The target is gluconokinase from the Fusarium solani species complex: MTVQTIPNKTIFVVSGPAGSGKSTVATYVSQQSVIPYLEGDDFHPPANIAKMGNGIPLTDGDRWDWLVTLRNAATEQLKSSNAVIVTCSSLRRKYRDVFRVVPYHDPTVQLCFIYLKVGEEQLQARVRARGGHYMKETMVRSQLEDLEEPAGDEVDAITFDVQRDPATVCKDVLNRVRTILH

The starting design is a 94-residue helical minibinder: RSRREEMIDLLFYFYDRILLSAERMWREGPTLDAVRRIMRRIEDFADFFEEFAEENPGVYDDDYDRLEDQLDELEDLYEELEDEEEELEEALGQ

Predicted complex (target, then binder):
Amino acid sequence: MTVQTIPNKTIFVVSGPAGSGKSTVATYVSQQSVIPYLEGDDFHPPANIAKMGNGIPLTDGDRWDWLVTLRNAATEQLKSSNAVIVTCSSLRRKYRDVFRVVPYHDPTVQLCFIYLKVGEEQLQARVRARGGHYMKETMVRSQLEDLEEPAGDEVDAITFDVQRDPATVCKDVLNRVRTILH
Amino acid sequence: RSRREEMIDLLFYFYDRILLSAERMWREGPTLDAVRRIMRRIEDFADFFEEFAEENPGVYDDDYDRLEDQLDELEDLYEELEDEEEELEEALGQ
Repeated sequence: MTVQTIPNKTIFVVSGPAGSGKSTVATYVSQQSVIPYLEGDDFHPPANIAKMGNGIPLTDGDRWDWLVTLRNAATEQLKSSNAVIVTCSSLRRKYRDVFRVVPYHDPTVQLCFIYLKVGEEQLQARVRARGGHYMKETMVRSQLEDLEEPAGDEVDAITFDVQRDPATVCKDVLNRVRTILH
Repeated sequence: RSRREEMIDLLFYFYDRILLSAERMWREGPTLDAVRRIMRRIEDFADFFEEFAEENPGVYDDDYDRLEDQLDELEDLYEELEDEEEELEEALGQ
């Protein structure tokens, strides 16, 4: 039975693989809409940061604590703002579902994933252009193998193709965010 | 909130969404893609329940009992979905 509540708070999650432009989009939207921005990677515990810096993949256990912490920080921001935008790769449906626990328990909060879709070839090119050492091409393929793109039944997810000009992508996302908020 | 409580909330959420998805799928008519998606969500539930049980050994309270019953129900559903997947594959191969 669906609860008859009109949400008045919104969590936007900018998602997609590393190199898809999540921070660029989130920064632009945050500045233009005056929405608090949480950089999801800032919420990793030190052990996760060490693994990622050494090219070691995170396990599901490594991700649960991080995702719960990020989700709770986003919810805390909603005490002083009607919206918050966070960056989080959330490549698998089960990771996106951690955020979905919020509107599951509190129908005054709505959730919107802004999924940045990028093809493998473009993503490899973007990673190479960054000066080479931070993420190896093999890690790009590993992320894409882990990727479970939002399915059609994930009605809270909106896909943006980021092969277009970055400024155009940012403006399109901003327009959609404004429509959702108003 | 404790880590245990957070894991329980997520498992209850997974369970509810799996049942709603299966109910919708059967009402609207199953497709191979929908059957396989629901099977994957059940696999994720089972994997996470195993992690939950390993991290909380010997704690057999009402929440544990409820989750165990949910897992049993989802295992039965998974078998039903395997049968449906096979029927759909055969129909496409004819």

The site on the target is mostly helical. It combines nonpolar and aromatic side chains (Trp64, Val68, Val98, Val101, Tyr104) with charged ones (Asp65, Arg71, Arg93, Lys94, Asp97, Arg100), and the binder meets it with helices 1 and 2. All structures and binding outcomes described here are computed predictions, not measurements. Each mutant is made from and compared with the current lead, the best design up to that point.

## Mutant 1: Phe48Ile

Phe48, on binder helix 2, rests against the target's Trp64. What happens when Phe48Ile replaces its ring with a branched aliphatic chain?

The mutation is expected to help greatly, and this mutant becomes the current lead. Ile48 still lies against Trp64, and the binder's Arg3 gains a hydrogen bond to the backbone of target Gly61. The smaller side chain probably fits beside the tryptophan more comfortably.

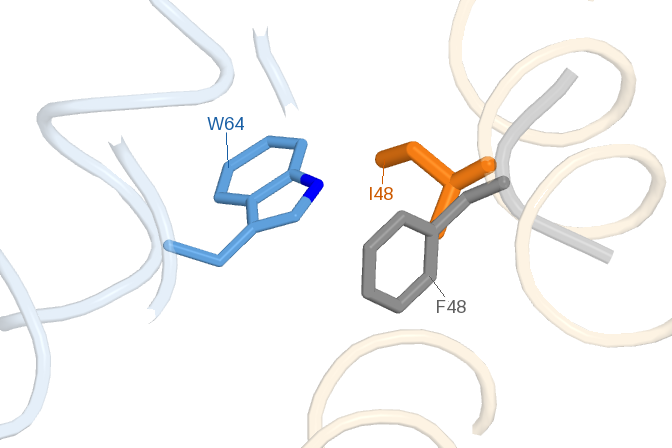
Phe48Ile beside target Trp64, with the old side chain in gray, the new one in orange and the target residue in blue. The close-ups each come from a single predicted structure, whose polar contacts are dashed; some don't hold up in repeat predictions, and the text doesn't count them.

## Mutant 2: Arg17Asn

Arg17, on binder helix 1, has no lasting contact with the target. Does Arg17Asn make a difference?

It is expected to help, and it is carried forward. Asn17 only grazes the target's Arg93, so contacts explain little. A small, neutral polar group may be a better neighbor for that arginine than another positive charge.

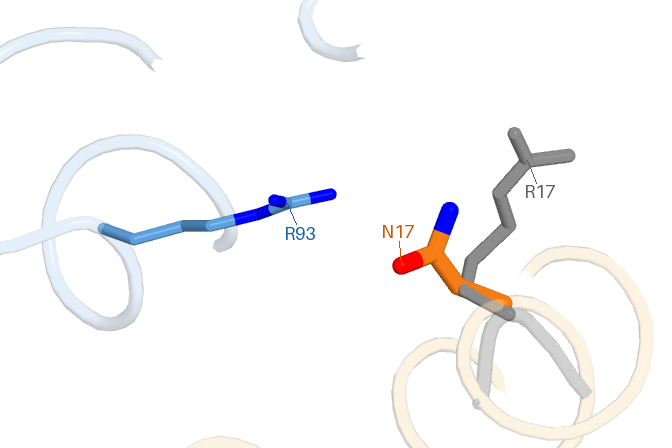
Arg17Asn near target Arg93.

## Mutant 3: Ile48Phe

The binder's Ile48 sits against target Trp64. How does Ile48Phe fare with Asn17 in place?

Restoring the ring is expected to hurt badly, so Ile48 stays. Phe48 still touches Trp64, but binder Leu10 loses that contact and binder Arg3 loses its bond to target Gly61. Despite new salt bridges elsewhere, the bulkier residue seems to disturb how helix 1 sits.

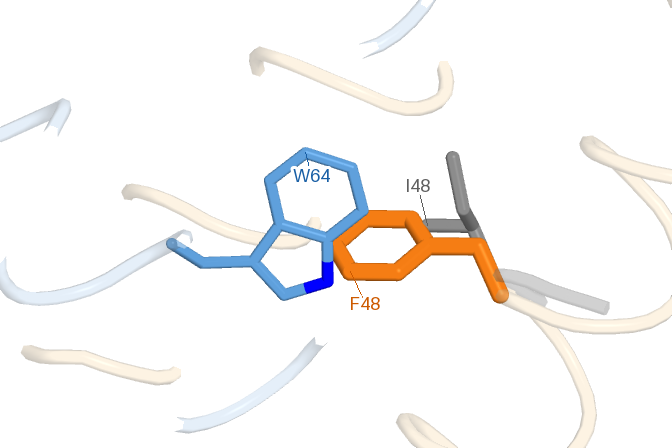
Ile48Phe beside target Trp64.

## Mutant 4: Arg41Gln

On binder helix 2, Arg41 lies against the target's like-charged Arg93 and forms a salt bridge with its Asp97. What does neutralizing it with Arg41Gln do?

The change is expected to hurt and is dropped. Gln41 keeps the Arg93 contact but not the salt bridge, and binder Arg3 lets go of target Gly61. The attraction to an acid apparently outweighs any repulsion between the arginines.

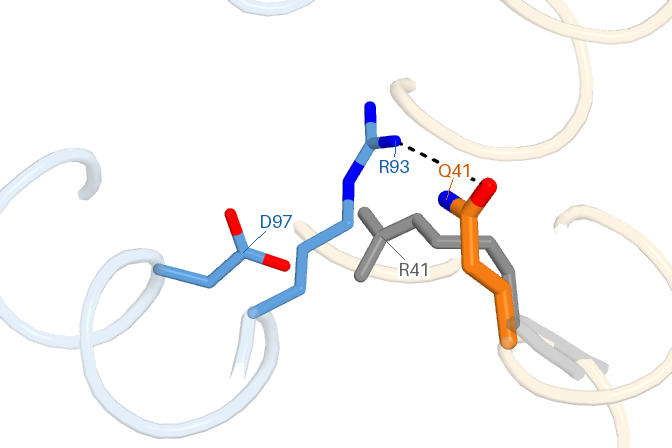
Arg41Gln with target Arg93 and Asp97.

## Mutant 5: Ile48Tyr

What if Ile48Tyr gives the binder a hydroxyl-bearing ring where isoleucine meets target Trp64?

Tyrosine is expected to hurt severely, and the current lead stands. Tyr48 touches and hydrogen-bonds to Trp64, but binder Glu51 loses its own hydrogen bond to that residue, as does binder Arg3 to target Gly61. Together with phenylalanine, this suggests that an aromatic ring is too bulky here.

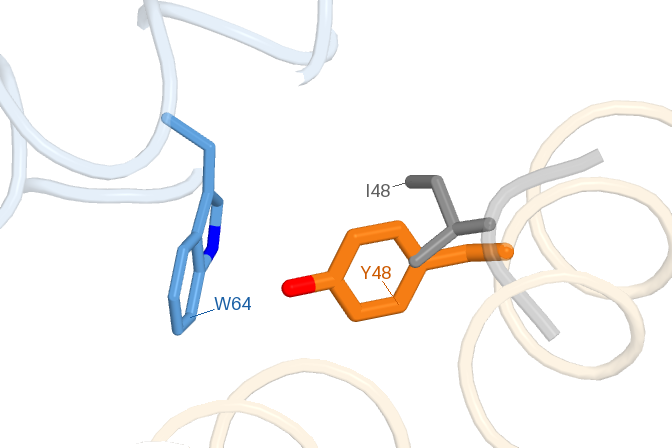
Ile48Tyr beside target Trp64.

## Mutant 6: Leu10Arg

Leu10, on binder helix 1, nestles among the target's Trp64, Asp97 and Val98. How does Leu10Arg, which adds length and charge, perform?

It is expected to hurt a great deal and is not kept. Arg10 touches target Trp64 and Val101 without pairing with Asp97. Hydrogen bonds appear elsewhere, but binder Met7 leaves Trp64 and binder Arg41 loses its bridge to Asp97. The likely cost is an unpaired charge in a largely nonpolar patch.

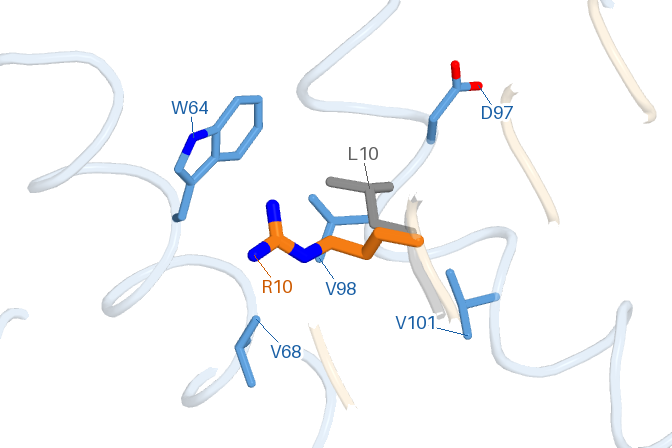
Leu10Arg among target Trp64, Val68, Asp97, Val98 and Val101.

## Mutant 7: Met7Arg

Met7, one turn away on binder helix 1, also leans on target Trp64. What is the effect of Met7Arg?

Little change is expected, and Met7 remains. Arg7 keeps the Trp64 contact, perhaps because its hydrocarbon stem can stand in for methionine. Binder Asp9 and Asn17 gain hydrogen bonds to target His105 and Arg93, respectively, while binder Arg3 loses its bond to Gly61.

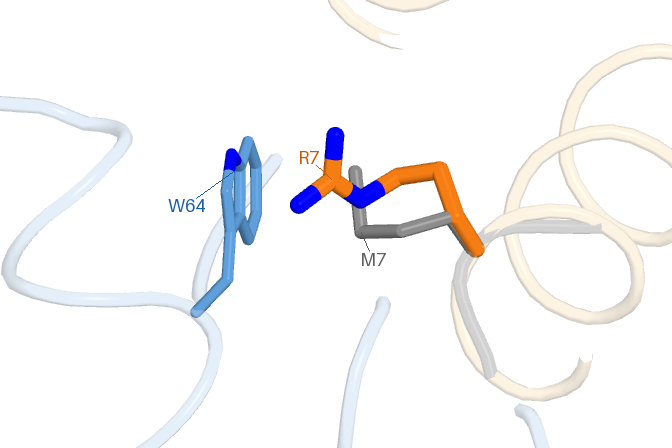
Met7Arg beside target Trp64.

## Mutant 8: Tyr13Arg

Tyr13, on binder helix 1, lies across the target's Asp97, Arg100 and Tyr104. What follows from Tyr13Arg?

This mutation is expected to hurt sharply and is discarded. Arg13 forms a salt bridge with Asp97 and touches Arg100, Val101 and Tyr104, but it brings its positive charge close to that of Arg100. Binder Met7 also leaves target Trp64. Repulsion and the loss of the flat ring probably outweigh the new bridge.

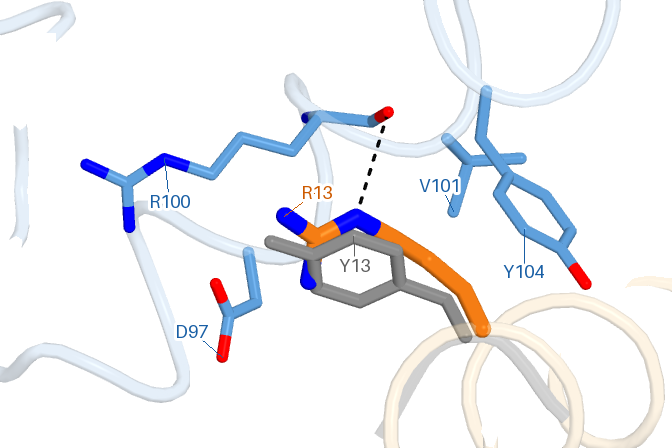
Tyr13Arg with target Asp97, Arg100, Val101 and Tyr104.

## Mutant 9: Glu6Asp

Glu6, on binder helix 1, touches target Val68 and pairs with target Arg71. Does shortening it through Glu6Asp matter?

Predicted binding is about the same, so Glu6 is retained. Asp6 preserves both the Val68 contact and the salt bridge, which suggests that an acid of either length serves.

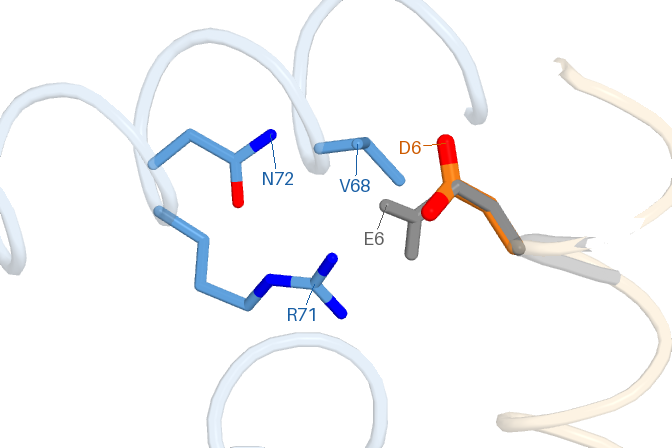
Glu6Asp with target Val68, Arg71 and Asn72.

## Mutant 10: Arg41Ser

The binder's Arg41 runs alongside target Arg93 and bridges to target Asp97. How does a much shorter side chain do in Arg41Ser?

Serine is expected to hurt, and Arg41 stays. Ser41 hardly reaches Arg93 and makes no salt bridge, while binder Met7 slips off target Trp64. As with glutamine, the missing positive charge is a plausible cause.

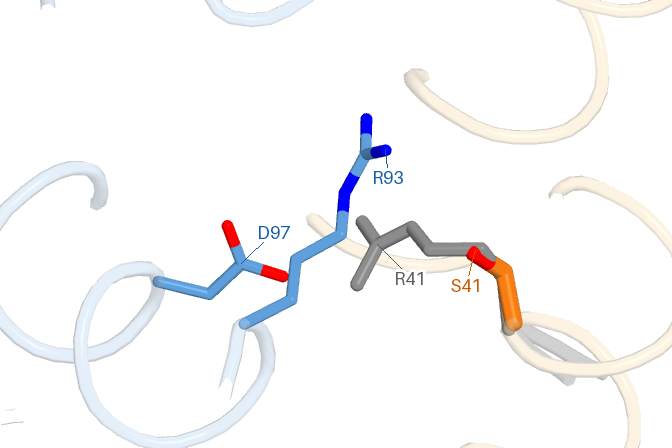
Arg41Ser with target Arg93 and Asp97.

## Mutant 11: Leu10Gln

The binder's Leu10 contacts target Trp64, Asp97 and Val98. What comes of Leu10Gln, which is polar but uncharged?

It is expected to hurt, though less than arginine, and Leu10 is kept. Gln10 hydrogen-bonds to the backbone of Asp97 and touches Val98, but neither it nor binder Ile48 now rests on Trp64. Both substitutions point to a need for a nonpolar side chain here.

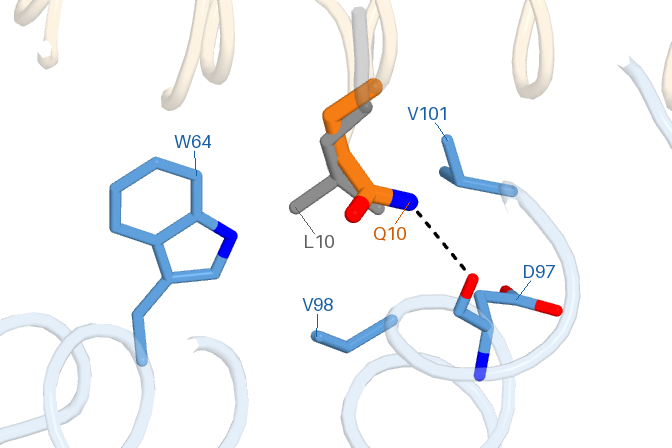
Leu10Gln among target Trp64, Asp97, Val98 and Val101.

## Mutant 12: Asn17Phe

The binder's Asn17 just brushes target Arg93. What does a large ring, introduced by Asn17Phe, change?

The ring is expected to hurt and is not adopted. Phe17 makes fuller contact with Arg93, while binder Arg41 switches its salt bridge from target Asp97 to Glu148. This charged area may prefer a small polar residue to a bulky one such as phenylalanine or the original arginine.

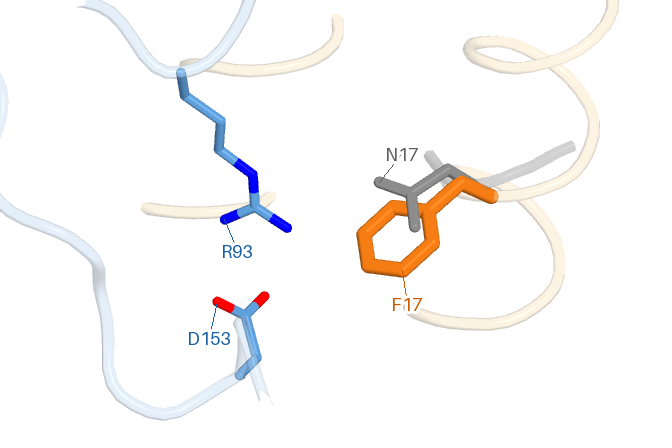
Asn17Phe with target Arg93 and Asp153.

## Mutant 13: Asp72Glu

Asp72, on binder helix 3, makes no consistent contact with the target. What does Asp72Glu bring?

Essentially no change is expected, and the current lead stays as it is. Glu72 does not engage the target either, and it carries the same charge, which probably explains the result.

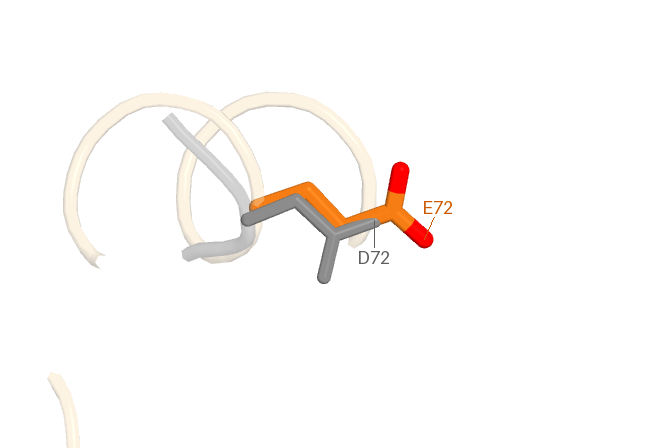
Asp72Glu, with no target residue close enough to be drawn.

## Mutant 14: Phe14Lys

Phe14, on binder helix 1, presses against the target's Lys94 and Asp97. How does Phe14Lys fare next to these opposite charges?

Lysine is expected to hurt and is set aside. Lys14 forms a salt bridge with Asp97, but binder Arg41 loses its own. The Lys94 contact disappears, and binder Leu10 shifts from target Val98 to Val101. The mutation seems to give up nonpolar contact merely to swap one bridge for another.

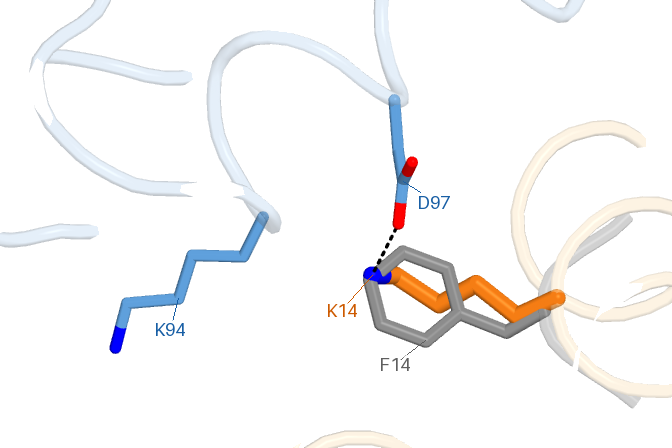
Phe14Lys with target Lys94 and Asp97.

## Mutant 15: Phe14Met

What if Phe14Met replaces the same binder ring, still against target Lys94 and Asp97, with a flexible nonpolar chain?

Methionine is expected to help, and this mutant becomes the current lead. Met14 keeps only the Asp97 contact. Binder Asn17 now hydrogen-bonds to target Arg93 and binder Ser21 to target Asp153, while binder Arg41 moves its salt bridge from Asp97 to Asp153. A slimmer, uncharged side chain may let the binder settle toward that target loop.

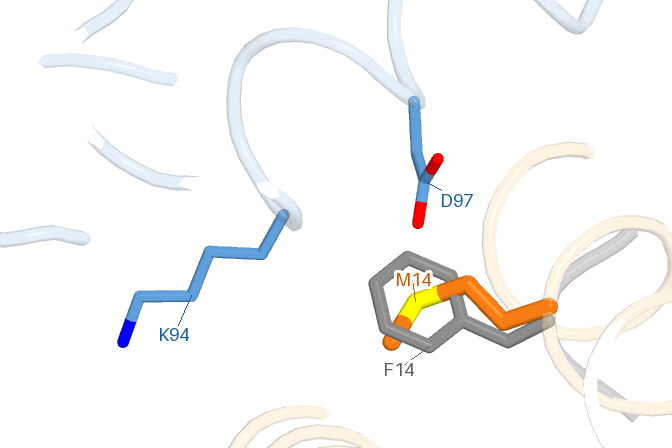
Phe14Met with target Lys94 and Asp97.

## Mutant 16: Asp44Gly

Asp44, on binder helix 2, forms salt bridges with target Arg92 and Lys94 while lying near the like-charged Glu148. What happens when Asp44Gly removes the side chain?

The removal is expected to hurt, so Asp44 remains. Gly44 has no stable hold on the target, and binder Met7 loses touch with target Trp64. The lost bridges are the likely cause, and glycine may also loosen the helix.

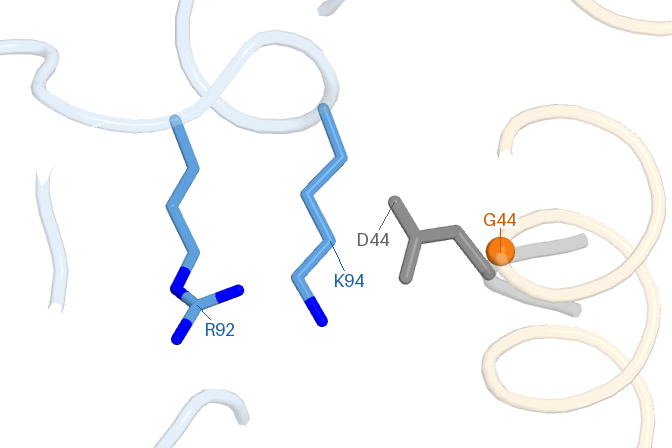
Asp44Gly with target Arg92 and Lys94.

## Mutant 17: Asp9Leu

Asp9, on binder helix 1, skims the target's Val101, Tyr104 and His105. What does making it nonpolar with Asp9Leu do?

The mutation is expected to make little difference and is not carried forward. Leu9 settles against Val101, while binder Met7 leaves target Trp64 and binder Arg1 approaches the like-charged target Arg71. The gain and the costs may cancel.

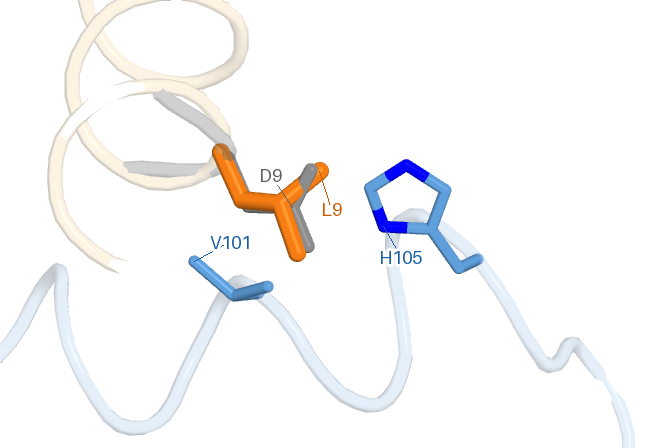
Asp9Leu with target Val101 and His105.

## The resulting design

The best design overall carries Phe14Met + Arg17Asn + Phe48Ile and is predicted to bind far better than the start: RSRREEMIDLLFYMYDNILLSAERMWREGPTLDAVRRIMRRIEDFADIFEEFAEENPGVYDDDYDRLEDQLDELEDLYEELEDEEEELEEALGQ

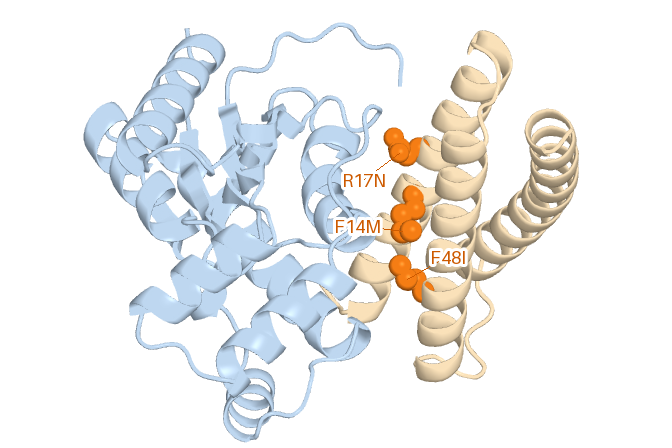
The whole complex, with the target in pale blue, the binder in pale orange and the side chains of Met14, Asn17 and Ile48 as orange spheres.

## What this target wants

The predictions favor a nonpolar cluster around the target's Trp64, built from binder Leu10 and a compact, branched Ile48, with the more tolerant position 7 alongside. Farther along helix 1, they favor the ring of Tyr13 against target Arg100 and Tyr104, a flexible nonpolar residue at 14 and a small polar one at 17.

Among the charges, they favor the binder's Arg41 within reach of a target acid, and its Asp44 facing target Arg92 and Lys94. Either acid at binder position 6 pairs with target Arg71. Binder Arg3, Asp16, Ser21 and Glu51 add modelled hydrogen bonds, though no mutant tests them directly.

The binder changes to avoid, by these predictions, are aromatic rings at 48, bulky residues at 17, polar residues at 10, positive charges at 10, 13 or 14, and loss of the charge at 41 or 44. A new hydrogen bond or salt bridge is not expected to pay off here when it costs a well-fitted nonpolar contact.